# Substitutions in a nanobody designed against RelE

The target was the mRNA interferase RelE from Chlamydiota.

Target sequence: MTKKYKIEFNKKCLKDLKKIPPVFRNQIQEKVGQLAGNPRLEGFKKLQGSKKIPLYRVRCGDYRIVYVVNDDVLLILILEIGHRSTIYRNF

Starting nanobody, numbered sequentially along the chain: QVQLQESGGGLVQAGGSLRLSCTTSGLTGYPYILSWFRQAPGEEREFVGAIWGSDGSTDYADSVKGRFTISRDNAKNTFYLQMNSLKTEDTAVYYCAAKVYDLGRPYRISGYWGQGTQVTVSS

Here is the predicted structure of the unmutated complex.
Amino acid sequence: MTKKYKIEFNKKCLKDLKKIPPVFRNQIQEKVGQLAGNPRLEGFKKLQGSKKIPLYRVRCGDYRIVYVVNDDVLLILILEIGHRSTIYRNF
Amino acid sequence: QVQLQESGGGLVQAGGSLRLSCTTSGLTGYPYILSWFRQAPGEEREFVGAIWGSDGSTDYADSVKGRFTISRDNAKNTFYLQMNSLKTEDTAVYYCAAKVYDLGRPYRISGYWGQGTQVTVSS
Repeated sequence: MTKKYKIEFNKKCLKDLKKIPPVFRNQIQEKVGQLAGNPRLEGFKKLQGSKKIPLYRVRCGDYRIVYVVNDDVLLILILEIGHRSTIYRNF
Repeated sequence: QVQLQESGGGLVQAGGSLRLSCTTSGLTGYPYILSWFRQAPGEEREFVGAIWGSDGSTDYADSVKGRFTISRDNAKNTFYLQMNSLKTEDTAVYYCAAKVYDLGRPYRISGYWGQGTQVTVSS
């Protein structure tokens, strides 16, 4: 319950995060920090993932944070952060 | 490989309704987001709405919220865009698209488009 997960970011995700306006970037970083203490925050959605690694999403205002959780090694990998207006076409 | 095929487009009067279908293959075993986009002549492709493959949660563009609904039929591997209270400005080619997360090594995010179906809303 008080476990703390290590947060890692996909390289592209770090690059994209730098492009987000500071006010929203700070809110996103705060939400990511909360995931370290609880990877299943209120409002998270479990995406259909691989058989071994669950895929999750949380909302931060108009932004979406997509991540995987590996409970065995207490690791959260942030795969993607994006605005709801762009994340669905960004591929 | 992933394939998407739209159908159900046509001519409809303003105020009317139309349901588009997107039949999918190749998505099994992958987390994905299924989205609808549209493109009017001379304009860039515009986001309409999305459904998350795992739990069916949705996002919509403000211009269609309350009028359009995305749903799915897992048994038929088909997604629907129900369009109500149609306006002439809804006239466009409508596309379904899939954003697919391959969690292998390396991690890969891939996108796939259907070929589009024309929707024409007459006054």

All structures and outcomes were predicted by computation, and none was measured experimentally.

## Y107L+G111S

The CDR3 variant Y107L+G111S underperformed the starting design, the first template, in silico. Leucine kept the tyrosine's contact with target L79 and added target N10, while serine lay against target F91, which glycine had only grazed. However, the binder shifted, losing contacts with target L47 and G49 and the backbone hydrogen bond from its framework R45 to target R89. These losses may have outweighed the gains, though neither substitution could be singled out.

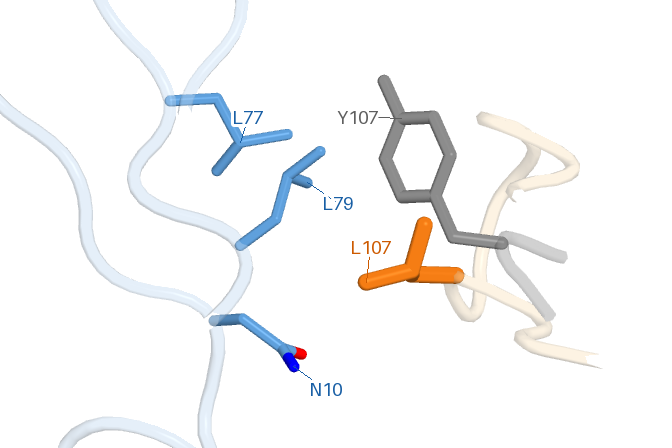
Y107L beside target N10, L77 and L79, with the old side chain gray, the new one orange and target residues blue. These views use one predicted model apiece and draw its polar contacts as dashes; the text counts only contacts that most of the models share.

## Y30M

With Y30M in CDR1, predicted binding was weaker. Both side chains made only marginal contact with target Q48, so the effect was probably indirect. In the shifted pose, binder Y32 reached target L47 and E80, but binder P31 left target G49 and L55, and the hydrogen bond to target R89 was lost.

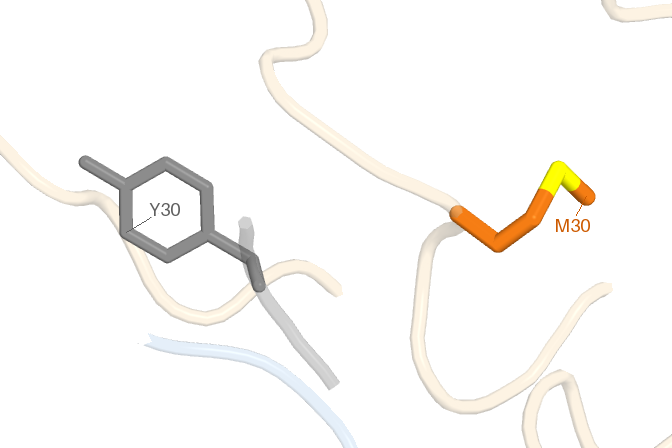
Y30M, with the old binder superimposed on the new pose and no target residue near enough to draw.

## K99R+Y101I

K99R+Y101I, in CDR3, came out far behind in the prediction. In the template, binder K99 formed a salt bridge with target E80, hydrogen-bonded to the backbone of target I87 and N90, and lay against target F91. Binder Y101 covered target L55 and V66 and also bonded to E80. The variant could not be placed reliably. Arginine might not fit a site suited to lysine's compact charged tip, and isoleucine lacks tyrosine's reach, but their effects were not separated.

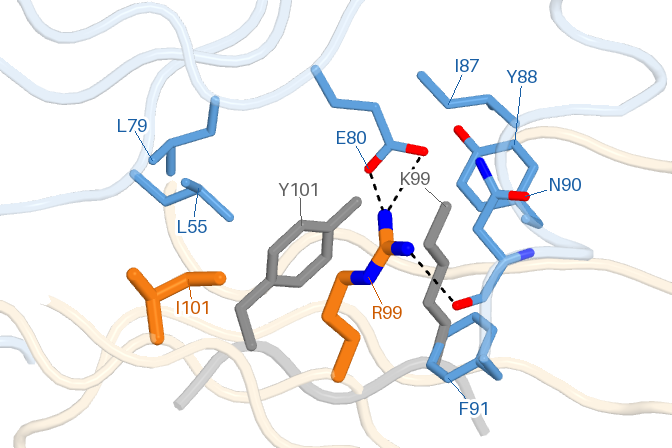
K99R+Y101I among target L55, L79, E80, I87, Y88, N90 and F91.

## S35N

Predicted affinity was much lower for S35N in CDR1. The serine had sat at the edge of target Y88, and asparagine yielded no trustworthy pose. Because neighbouring binder I33 and F37 both packed against Y88, the larger side chain may have crowded a closely fitted site.

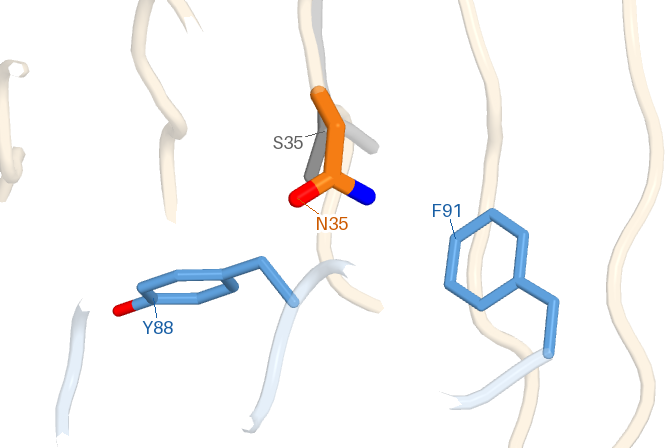
S35N near target Y88 and F91.

## P31N

P31N in CDR1 outperformed the template in silico and replaced it. Proline had rested against target Q48, G49 and L55. Asparagine retained the L55 contact and hydrogen-bonded to the backbone of target I53, although binder S54 lost touch with target L47 and Q48. A small amide plausibly suited this target loop because it can pair with exposed backbone groups, as proline's ring cannot.

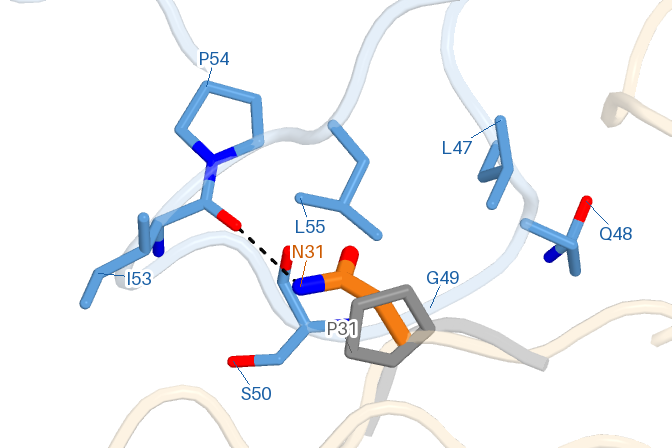
P31N alongside target L47, Q48, G49, S50, I53, P54 and L55.

## Y101W

Y101W in CDR3 left predicted affinity about the same and was not retained. Tryptophan covered target L47, L55 and V66 as tyrosine had, but gave up the hydrogen bond to target E80. Aromatic coverage of this hydrophobic patch therefore seemed more important than that bond.

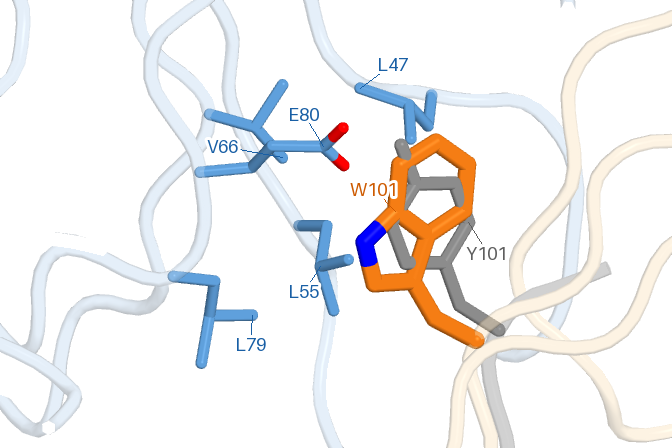
Y101W with target L47, L55, V66, L79 and E80.

## G53D

Predicted binding was stronger with G53D in CDR2, and this variant, which also carried P31N, became the template. Glycine had brushed target K46 and Q48, whereas aspartate made no persistent target contact, and binder D59 lost a salt bridge to target R59. The contacts did not explain the gain, although added negative charge might have complemented this lysine- and arginine-rich surface.

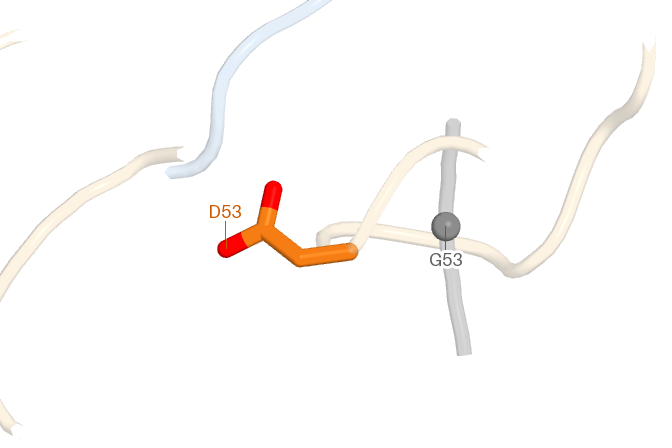
G53D, with the old binder overlaid on the new pose and no target residue within drawing range.

## T58D

The CDR2 variant T58D came out level with the template and was set aside. Threonine had made a backbone hydrogen bond to target R59, which aspartate scarcely reached. Binder Y30 and Y32 gained backbone bonds to target S50 and Q48, while binder W52 and S54 lost contacts with target L55 and F44. These changes may have cancelled out.

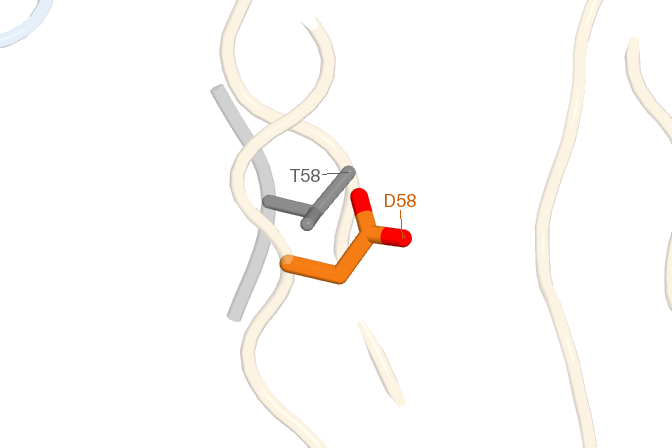
T58D, with no target residue close enough to be shown.

## T58D+Y101W

Combining T58D+Y101W made little difference to predicted binding, and the template stood. In a shifted pose, binder D58 kept the backbone bond to target R59 and formed salt bridges with target K45 and R57. Binder W101 covered target L47, L55 and V66 without bonding to E80, and CDR2 again lost its contacts with target F44 and L55. New salt bridges thus did not guarantee a predicted gain.

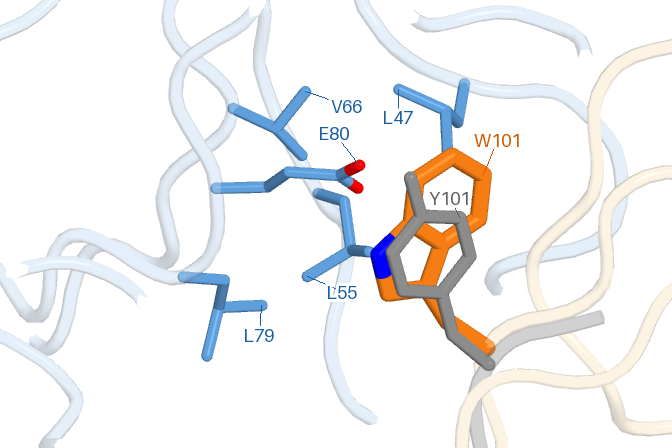
The Y101W substitution of this pair, with target L47, L55, V66, L79 and E80.

## Y107I

Y107I in CDR3 performed much like the template in silico and was not adopted. Isoleucine preserved the contact with target L79, which binder Y101 now also reached, while binder I109 left target F91. Position 107 apparently did not require an aromatic ring.

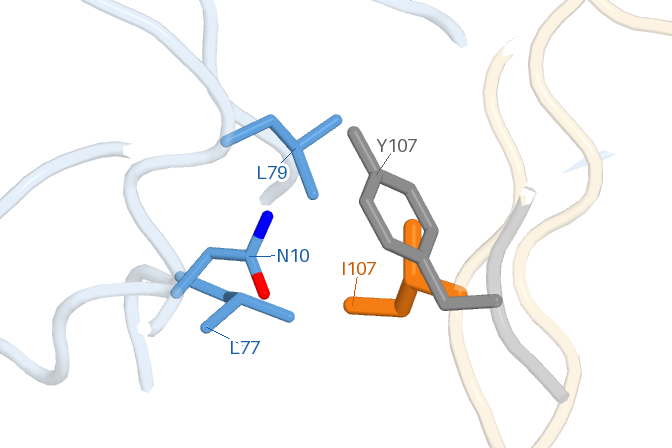
Y107I next to target N10, L77 and L79.

## L103M

Predicted affinity was essentially unchanged by L103M in CDR3, so the template was kept. Methionine settled against target V68 and L79, which leucine had only skimmed. Its longer, flexible chain seemed to suit these nonpolar residues, without a clear benefit on its own.

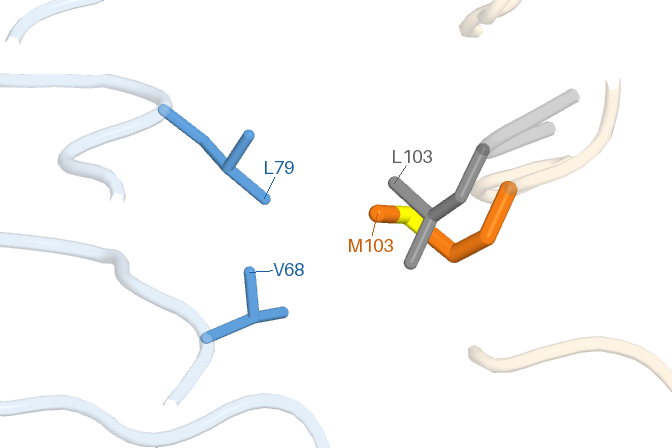
L103M facing target V68 and L79.

## D59S

D59S in CDR2 underperformed the template in silico by a wide margin. Serine kept aspartate's packing and hydrogen bond with target Y88 but could not form its salt bridge with target R64. The pose also moved, costing contacts with target F44 and L55. The negative charge therefore appeared to anchor this part of the interface.

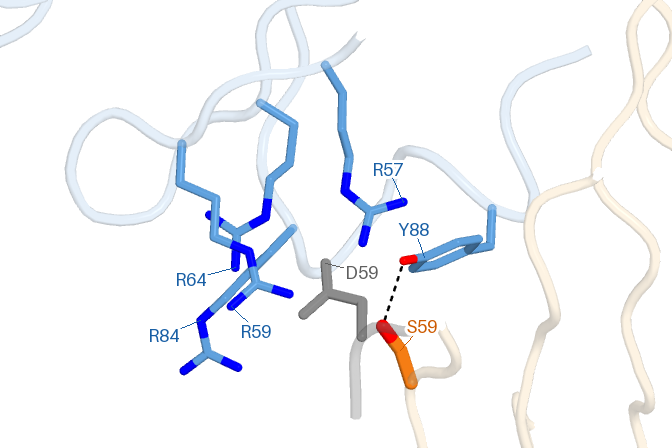
D59S amid target R57, R59, R64, R84 and Y88.

## D55Y

The CDR2 substitution D55Y lowered predicted affinity. Aspartate had lain against target F44, but tyrosine found no lasting partner. Binder Y32 gained contacts with target Q48, while binder W52 and S54 lost theirs with target L55 and F44. Similar rearrangements had been harmless with T58D, so the added bulk or the loss of charge near a basic surface was perhaps responsible.

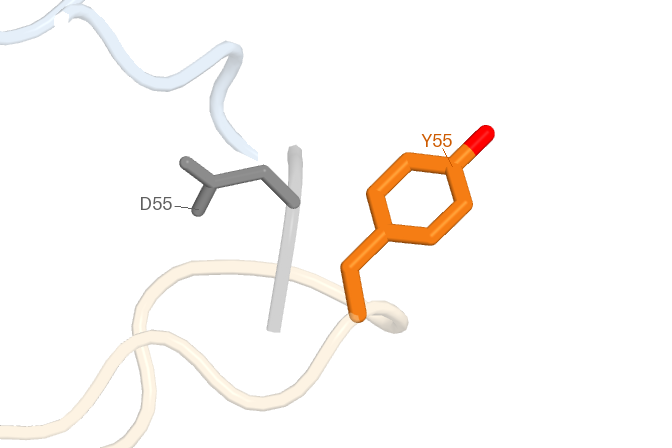
D55Y, with the old binder placed on the new pose and no target residue near enough to appear.

## N31L

Predicted binding was far weaker with N31L in CDR1. Asparagine had packed against target L55, whereas leucine held no stable contact. The binder moved, and although its Y32 took up L55, its framework F37 left target Y88 and its R45 lost the bond to target R89. Since proline had also fared worse than asparagine, this position seemed to favor a small polar side chain.

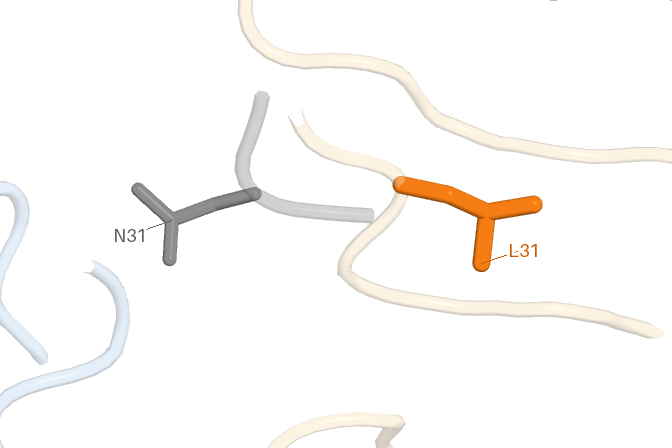
N31L, with the old binder superimposed on the new pose and no target residue close enough to draw.

## T58D+L103M

T58D+L103M came out ahead in the prediction and became the template. Position 58 exchanged its backbone bond to target R59 for a salt bridge with target R57, and binder M103 packed against target I53, L55 and L79, where leucine had merely skimmed V68 and L79. As the pose shifted, binder Y30 and N31 bonded to the backbone of the target's Q48–S50 loop, while CDR2 lost contacts with target F44 and L55. Each substitution had been neutral alone, suggesting that the gain depended on the pose they produced together.

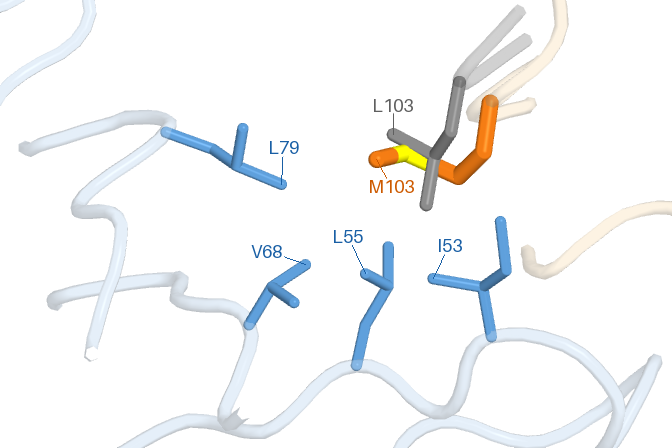
The L103M substitution of this pair, with target I53, L55, V68 and L79.

## D58N

D58N in CDR2 fell behind the template in the prediction and was discarded. Asparagine replaced the salt bridge to target R57 with a backbone bond to target R59. Binder D53 also lost the salt bridge it had by then formed with target K45, and binder N31 lost its bond to target Q48. Because the two side chains are similar in size, the charge probably supported this pose, even though it had brought no gain without M103.

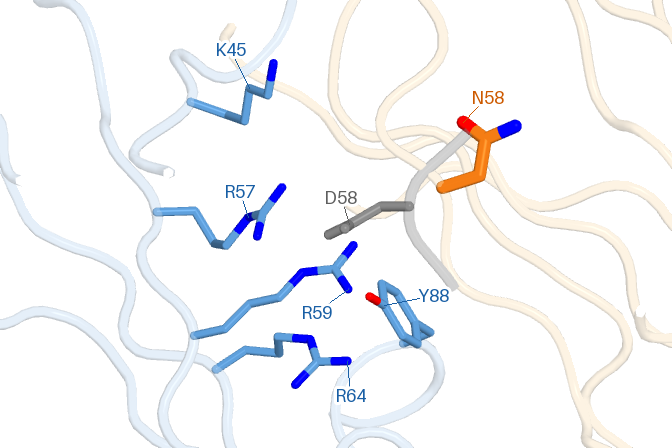
D58N near target K45, R57, R59, R64 and Y88.

## The final design

The best design carried P31N+G53D+T58D+L103M. It far outperformed the starting nanobody in silico, and its interface was predicted with confidence.

Final sequence: QVQLQESGGGLVQAGGSLRLSCTTSGLTGYNYILSWFRQAPGEEREFVGAIWDSDGSDDYADSVKGRFTISRDNAKNTFYLQMNSLKTEDTAVYYCAAKVYDMGRPYRISGYWGQGTQVTVSS

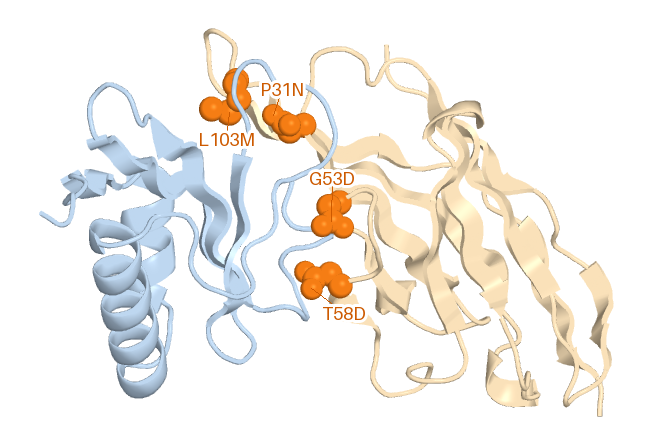
The final complex, with the target pale blue, the binder pale orange and side chains that differ from the start as orange spheres.

## What the predictions favored against RelE

The modelled interface centred on target Y88, enclosed by binder I33, F37, F47, A50 and W52, with hydrogen bonds from binder W52 and D59. Nearby, binder K99 paired with target E80 and the backbone of the target's C-terminal loop, and binder I109 and W113 lay against target F91. Of these positions, only 59 and 99 were varied, the latter never alone.

The predictions favored acidic side chains opposite the target's basic residues. Binder D59 facing target R64 was the clearest case, supported by binder D58 facing target R57 when M103 was present. Binder D53 and D62 paired with target K45 and R84. The target's hydrophobic patch around L47, L55, V66 and L79 accepted tyrosine or tryptophan at binder position 101, methionine at 103, and tyrosine or isoleucine at 107. Against the backbone of the target's Q48–S50 loop, asparagine was preferred at binder position 31.

The predictions argued against removing the charge at binder position 59, or at 58 in the final design, and against enlarging S35 to asparagine, leucine at 31, methionine at 30 and tyrosine at 55. The pairs K99R+Y101I and Y107L+G111S were also disfavored.